The binder covered a helical stretch of bacterial serine O-acetyltransferase, rich in glutamates, and a partly hydrophobic patch on the loops beside it. All structures and outcomes here were computed predictions, and none came from an assay.

Target sequence: MTGAGSGPKIDPEAWIAPGAHVLGDVHVGPRSSIWFGTVVRGDVHAVRIGAGTNLQDLCVVHVTRDRFPAVVGDDVTVGHHATIHGCTVRDGALVGIGAIVLDGADVGEGALVAAGALVPPGMKVPDGALVMGSPARVVRTLSEAERELQREQARHYAELAARYARGGAP

Starting nanobody: QVQLQESGGGLVQPGGSLRLSCAASGFIDDDGSWSWVRQAPGEGREWVSSIRQFTGSAYYADSVKGRFTIARDNVKNTLYLLMDSLKSDDTAVYYCARLDHDTFQISWGQGTQVTVSS

Folding the sequences together gives this model.
């Protein structure tokens, strides 16, 4: 823990699914959602999650003591079973299913980390880039239409989470 | 996999109207979104409109608001774009796209040409 915190600060408009664990120095912004089985552990450094962001089922968000916080921006999608460890994922980015993003990496605004990709420590992913593979490499730049569909993904999950919070599901 | 086929494009005069259709076959996720995307010569792909399959919530680019209407028919698995008050700037290949929200996989059609010419 940070030694002075009162535990996580979760916006009233955020949704934390049953079976998810959020503990320590963690901030979660409005309309964000943390899905089933996901662990967000800000025990040895800070975790900051913005507005309108979804961390899908079975994700891990963790940090490195004193060296690397985890910062996830606004309108980010983190796909099922992804790992976000000690890194920055900027606004509007999408981290694909099962992808791994490691300490000190910086996933640029609106970038796409392909499913199963491994973003190695310290890698700087340019804004709007598509990266693939293990280790990840820049493949190309996303089109304006692709970036809009990525924003639609985040909006969809925010609305879906609101339905789950009201006791409904699609 | 879902397969998408657009139709309804053609040549039309400024101020005219067209209706585009996109038929989907194969597996369709009930929680998906439909989109129209267009590409003018020498330009990147530009998002036009999206509609949620389940809720029917529709969204439009500013450039087409008030002139275009997106609609879907969940029984026929068909997406429509009603285009009114067409301008020369609307000339483009129009693509249907379907976003699977579970996997973030985007399926694209082959496109249909719309030409607005005086």
């Amino acid at each position: 823990m940070t030694g002075a915190g009162s535990g996580p600060k979760i916006d009233p408009e955020a949704w934390i699914a049953p079976g998810a664990h959020v503990l320590g120095d963690v901030h979660v912004g409005p309309r964000s959602s943390i899905w089933f089985g996901t662990v967000v552990r800000g025990d040895v450094h800070a975790v900051r999650i913005g507005a309108g962001t979804n961390l899908q089922d079975l994700c891990v968000v963790h940090v490195t003591r004193d060296r690397f916080p985890a910062v996830v921006g606004d309108d980010v999608t983190v796909g099922h079973h992804a790992t976000i460890h000690g890194c920055t994922v900027r606004d509007g980015a999408l981290v694909g299913i099962g992808a791994i993003v490691l300490d000190g990496a910086d996933v640029g605004e609106g970038a796409l980390v392909a499913a199963g990709a491994l973003v190695p420590p310290g890698m700087k992913v340019p804004d709007g880039a598509l990266v693939m593979g293990s280790p990840a490499r820049v493949v190309r730049t996303l089109s304006e239409a692709e970036r809009e569909l990525q924003r639609e993904q985040a909006r969809h999950y925010a609305e879906l989470a609101a339905r789950y919070a009201r006791g409904g599901a699609p | 996999q879902v397969q998408l086929q657009e139709s309804g494009g053609g040549l039309v005069q400024p101020g005219g109207s067209l209706r585009l259709s996109c038929a989907a076959s194969g597996f369709i996720d009930d929680d998906g979104s439909w989109s129209w995307v267009r590409q003018a010569p020498g330009e990147g792909r530009e998002w036009v409109s999206s509609i949620r399959q389940f809720t029917g919530s529709a969204y439009y680019a500013d450039s087409v608001k008030g002139r275009f209407t997106i609609a879907r028919d969940n029984v026929k698995n068909t997406l429509y774009l009603l285009m009114d008050s067409l301008k020369s700037d609307d000339t483009a290949v129009y693509y249907c796209a379907r976003l699977d929200h579970d996997t973030f996989q985007i399926s694209w059609g082959q496109g249909t040409q719309v030409t607005v010419s005086s």

Numbering runs sequentially along each chain, not by an antibody scheme. Initially, the binder's framework held one end of the helix, around target Ala145. CDR1 and CDR2 faced target Glu152, His156 and Glu159, while CDR3 lay across target Leu149 and Gln153 and reached the loops.

## Mutant 1

Arg52Lys changed a CDR2 residue salt-bridged to target Glu152 and Glu159, and Phe104His a CDR3 ring lying among target Leu94, Leu112 and Leu149. Interaction was predicted to be favoured, and both edits were carried forward. Lys52 kept the bridges, while His104 hydrogen-bonded to target Gln56 and touched Leu94, Ile97 and Gln153. A polar ring may suit this mixed patch, though neither edit was tested alone.

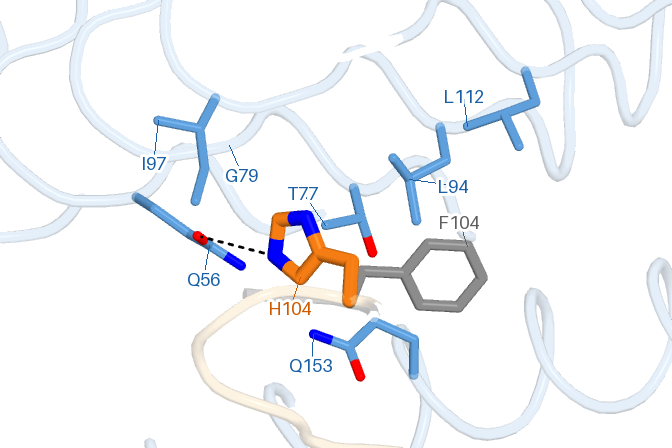
Phe104His, with the old side chain gray, the new one orange and target residues blue, including Gln56, Leu94 and Ile97. The close-ups each come from a single predicted structure, whose polar contacts are dashed; the text goes by what most predictions agree on, which may be fewer bonds.

## Mutant 2

Lys52Leu replaced the partner of target Glu152 and Glu159, and Ser57Asn a CDR2 serine without lasting contacts. Relative to the best design so far, this mutant was predicted to bind worse. Leu52 rested against target Glu159 and Asn57 hydrogen-bonded to it, probably a poor exchange for salt bridges.

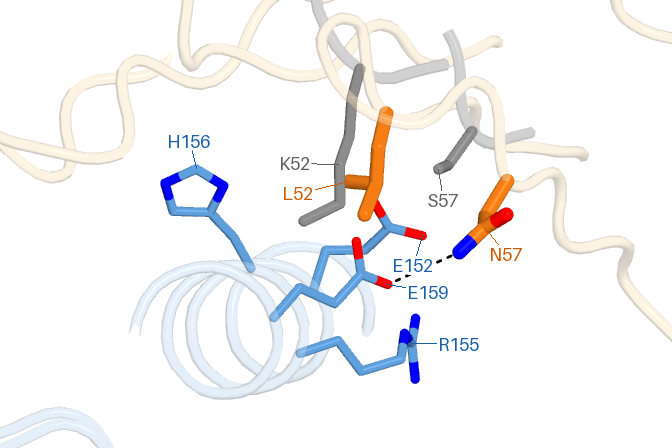
Lys52Leu and Ser57Asn beside target Glu152 and Glu159.

## Mutant 3

In CDR3, Thr103Met altered a residue grazing target Ile97, and Ile106Phe one resting on target Leu149. Predicted affinity fell sharply. No reliable complex emerged, so crowding by the larger side chains was only a guess.

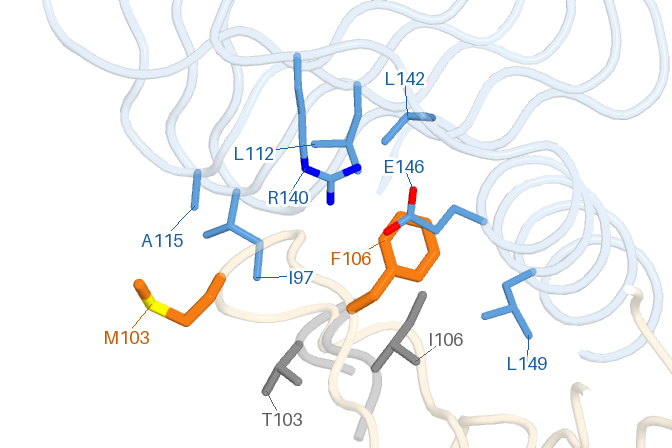
Ile106Phe and Thr103Met near target Ile97 and Leu149.

## Mutant 4

Asp31Arg reversed the charge of a CDR1 residue hydrogen-bonded to target His156, and His101Phe replaced a CDR3 ring that touched His156 and hydrogen-bonded to target Gln153. Together they greatly improved modelled binding and were kept. Phe101 lay against target Glu152, Gln153 and His156, retaining the backbone bond to Gln153, while Arg31 found no stable partner. Target Glu152 traded its bridge to binder Lys52 for a hydrogen bond from binder Ser50. The phenyl ring's fit against the helix seemed the likelier cause, but was not isolated.

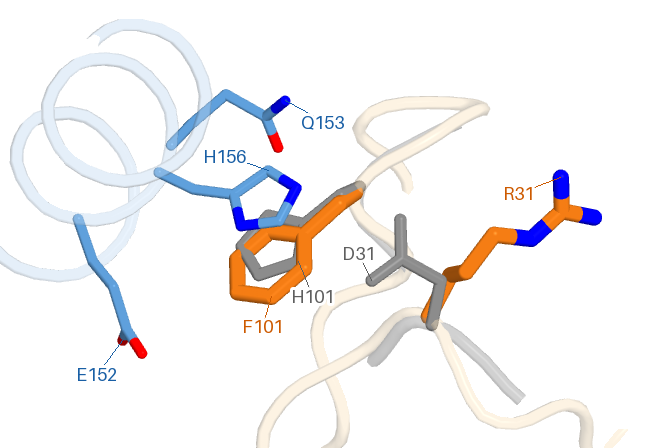
His101Phe and Asp31Arg with target Glu152, Gln153 and His156.

## Mutant 5

Lys52Arg changed the lysine now bridging only target Glu159, and Gln105Glu a CDR3 residue with no regular partner. The modelled complex was looser than with the best design so far. Arg52 bridged target Glu152 and Glu159, binder Ser50 lost its bond to Glu152, and Glu105 stayed free. These contacts did not clearly explain the decline.

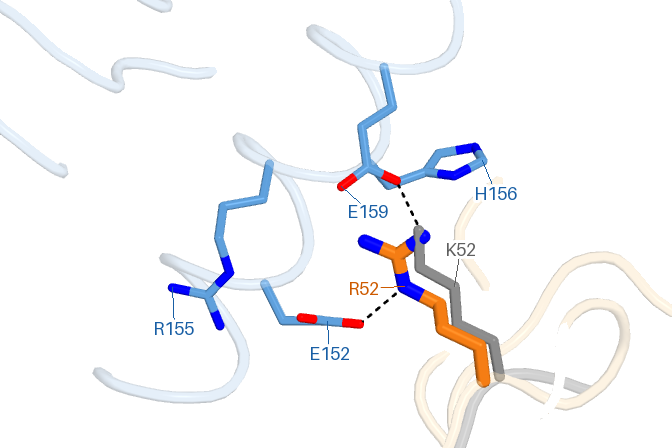
Lys52Arg facing target Glu152 and Glu159.

## Mutant 6

Lys52Arg and Gln105Glu were tried again, replacing the same bridging lysine and free glutamine, now with Arg31Asp at the unengaged CDR1 position. Computed affinity was higher, and this became the best design so far. Asp31 brushed target His156, while Arg52 leaned on it and bridged Glu152 and Glu159, despite the target's positive Arg155 nearby.

Only position 31 separated this mutant from the previous one, so aspartate was preferable to arginine in this background, perhaps for electrostatic reasons. That also pointed to Phe101 as the likely source of the gain in mutant 4.

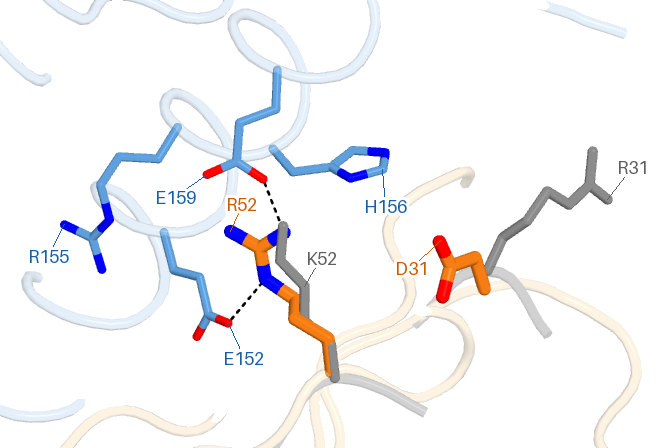
Lys52Arg and Arg31Asp around target Glu152, His156 and Glu159.

## Mutant 7

Ser50Lys and Arg52Ser moved the positive charge along CDR2, where Ser50 had hydrogen-bonded to target Glu152 and Arg52 had bridged Glu152 and Glu159. Interaction was predicted to be strongly disfavoured. Lys50 paired with target Glu148 and Glu152, close to Arg155, while Ser52 held nothing. Apparently the new bridges could not replace arginine's reach to target His156 and Glu159.

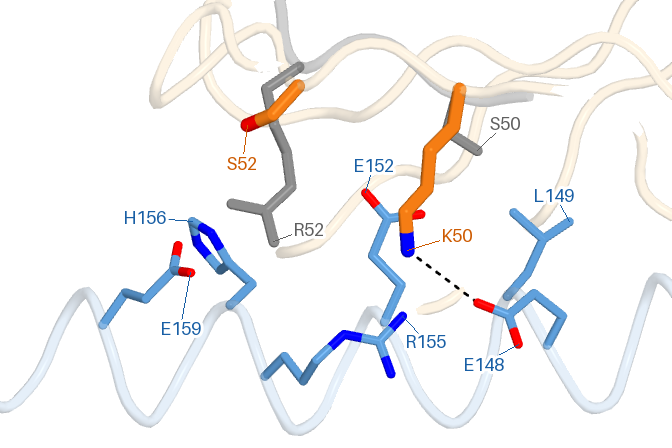
Ser50Lys and Arg52Ser with target Glu148, Glu152 and Arg155.

## Mutant 8

Ser33Thr altered a CDR1 hydrogen-bond partner of target Glu152, Arg52Lys the bridge to Glu152 and Glu159, and Ile106Val the contact with target Leu149. This mutant was expected to bind far worse than the best design so far. Those interactions survived, but binder Leu99 left target Leu149 and Lys52 missed target His156. Poorer packing may have contributed, though the size of the loss remained unexplained.

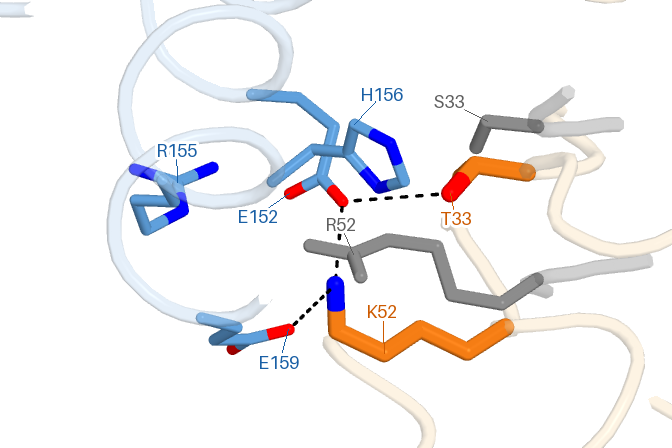
Arg52Lys and Ser33Thr near target Glu152 and Glu159.

## Mutant 9

Asp100Leu replaced a CDR3 residue skimming target Gln153, and Phe101Asn the ring on target His156. Computed affinity dropped steeply. Leu100 found no partner, and Asn101 bonded to target Gln153 and touched Tyr157 instead of His156. Binder Ser33 and Trp47 also lost contacts, suggesting a disturbance along the helix.

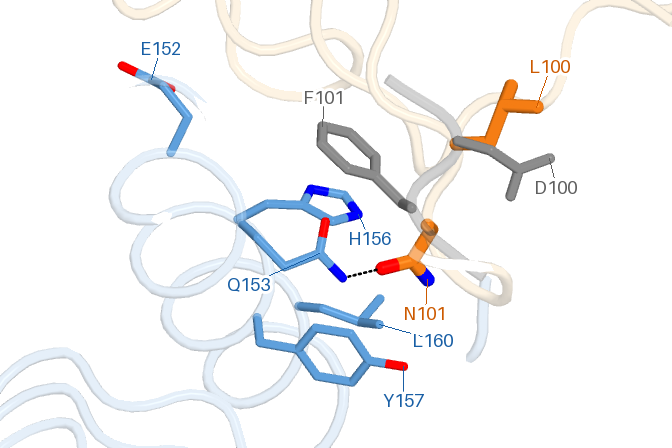
Phe101Asn and Asp100Leu beside target Gln153, His156 and Tyr157.

## Mutant 10

Ser33Thr and Phe101Arg changed the residues meeting target Glu152 and His156, respectively. They impaired predicted binding. Thr33 switched its hydrogen bond to target His156, and Arg101 stretched along His156, Tyr157 and Leu160. Binder Trp47 lost target Glu144 and Ala145, so the new contacts may have cost some framework grip.

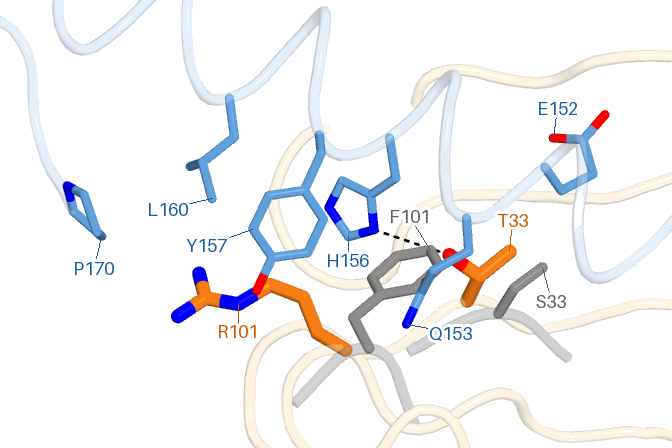
Phe101Arg and Ser33Thr with target His156, Tyr157 and Leu160.

## Mutant 11

Ser33Tyr and Ser35Tyr enlarged CDR1 serines that respectively bonded to target Glu152 and grazed Leu149, while Asp102Leu changed a CDR3 residue brushing target His80 and Ile97. The complex was predicted to be much looser, and its geometry was uncertain. The tyrosines plausibly lacked room against the helix.

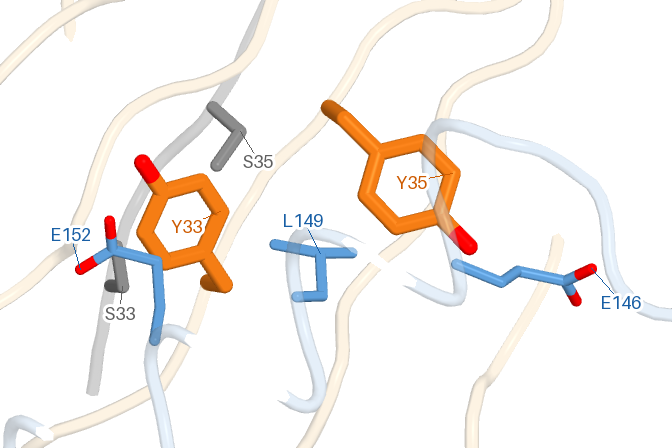
Ser35Tyr and Ser33Tyr near target Leu149 and Glu152.

## Mutant 12

Asp100Ile and Asp102Gly removed acids lightly touching the target, the former at Gln153 and the latter at His80 and Ile97, while Ile106Arg replaced the side chain on target Leu149. Modelled affinity was far lower, and the binder could not be placed reliably. A charge against leucine could be costly, as could a more flexible CDR3.

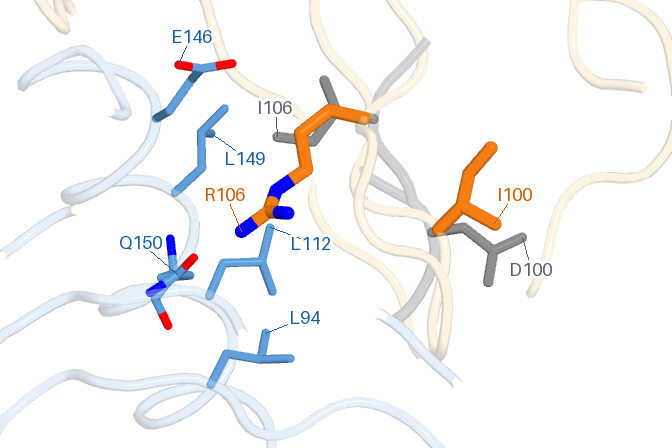
Ile106Arg and Asp100Ile with target Glu146, Leu149 and Gln150.

## Mutant 13

Ser50Tyr and Arg52His put rings in place of the serine bonded to target Glu152 and the arginine bridging Glu152 and Glu159. In the prediction, interaction was heavily disfavoured. Tyr50 lay on target Glu148 and Glu152 and hydrogen-bonded to Arg155, but His52 hardly reached the helix. Losing the salt bridges probably contributed.

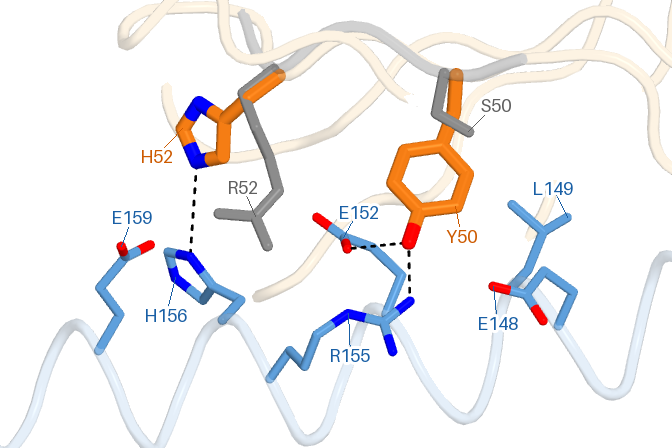
Arg52His and Ser50Tyr facing target Glu148, Glu152 and Arg155.

## Mutant 14

Ser35Gly and Thr103Met changed marginal contacts with target Leu149 and Ile97, respectively, and Phe101Thr removed the ring on target His156. Against the best design so far, this mutant was predicted to bind much worse. With no trustworthy structure, the lost ring was only one possible cause.

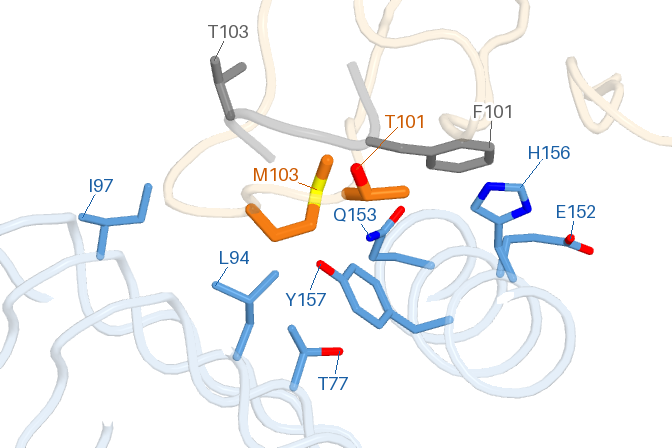
Phe101Thr and Thr103Met near target Ile97, Gln153 and His156.

## Mutant 15

Ser35Thr enlarged the serine just reaching target Leu149, and Phe101His restored the original ring over target His156. Expected affinity fell a long way. Thr35 pressed on Leu149 and His101 regained its side-chain bond to target Gln153, but binder Trp47 lost its bond to target Glu144, and binder Arg52 left His156. The added methyl may have shifted the binder.

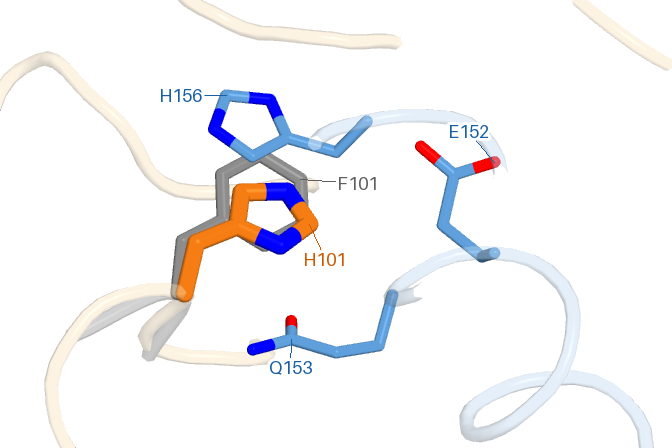
Phe101His beside target Glu152, Gln153 and His156.

## Mutant 16

Arg52Asn replaced the bridge to target Glu152 and Glu159, and Phe101His again changed the ring on target His156. The pair weakened computed binding. Asn52 hydrogen-bonded to His156, and His101 to target Gln153. These bonds seemingly did not repay the loss of the charge and the phenyl ring.

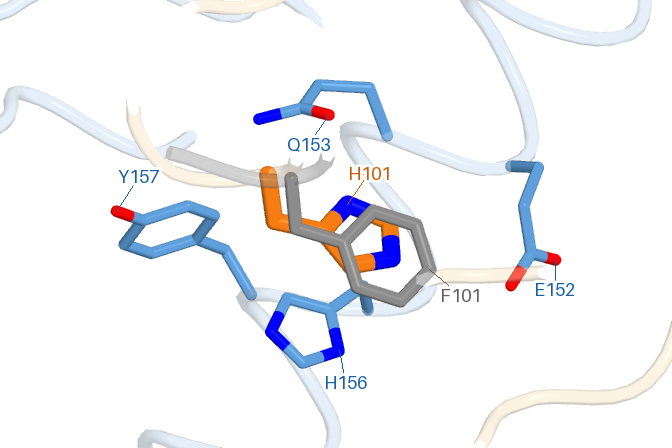
Phe101His with target Gln153, His156 and Tyr157.

## Mutant 17

Arg52Phe removed the charge facing target Glu152 and Glu159, Thr103Arg changed the residue skirting target Ile97, and His104Arg replaced the ring bonded to target Gln56. The modelled complex was far looser, with no dependable arrangement. Long, charged side chains may fit poorly around target Leu94 and Ile97, compounding the loss of binder Arg52.

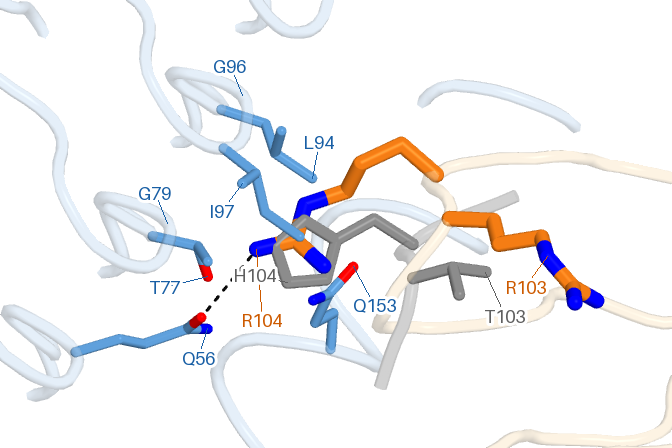
His104Arg and Thr103Arg near target Gln56, Leu94 and Ile97.

## Mutant 18

Arg52Phe again replaced the bridging arginine, Ala58Lys changed a CDR2 residue without lasting contacts, and His104Leu replaced the partner of target Gln56. Predicted affinity was lower than for the best design so far. Phe52 rested on target Glu152 and His156, Lys58 stayed free, and Leu104 touched target Leu94 and Gln153. Nonpolar contact apparently could not substitute for the salt bridges and hydrogen bond.

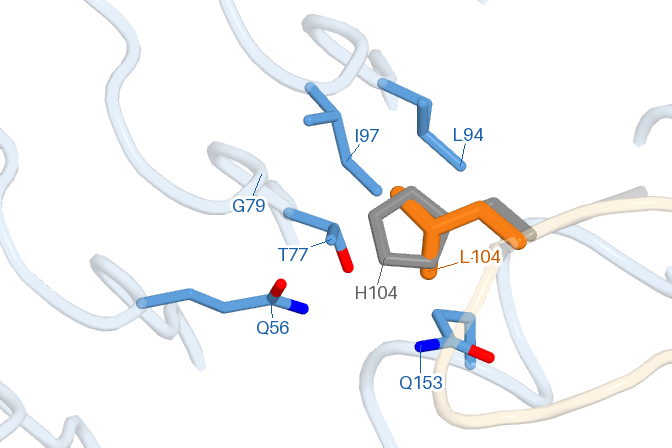
His104Leu beside target Gln56, Leu94 and Gln153.

## The resulting design

Mutant 6 was the overall best, predicted to bind far better than the start and with a confidently modelled interface. Its net edits were His101Phe, Phe104His and Gln105Glu.

Final sequence: QVQLQESGGGLVQPGGSLRLSCAASGFIDDDGSWSWVRQAPGEGREWVSSIRQFTGSAYYADSVKGRFTIARDNVKNTLYLLMDSLKSDDTAVYYCARLDFDTHEISWGQGTQVTVSS

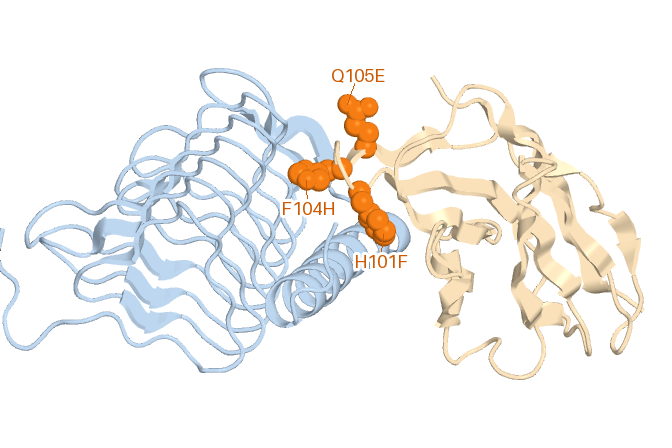
The final complex, with the target pale blue, the binder pale orange and side chains differing from the start as orange spheres.

## What this target wants

The predictions favoured a positive side chain at binder position 52, facing target Glu152 and Glu159. Arginine and lysine both appeared in improved designs, whereas every mutant with a neutral residue there fared worse, though always alongside other edits. Small hydroxyl side chains at binder positions 33 and 50 added hydrogen bonds to target Glu152.

In CDR3, they favoured Phe101 against target His156, His104 as a polar ring between target Gln56, Leu94 and Ile97, and aliphatic Leu99 and Ile106 on target Leu149. Binder Glu105 had no evident role. Framework Val37, Arg45 and Trp47, never edited, held the helix around target Ala145.

With the caution that edits came in groups, the predictions argued against bulk at binder positions 33, 35 and 50, long side chains at 103, and replacing Phe101 or Ile106. New contacts generally did not help when they displaced the existing hold along the helix.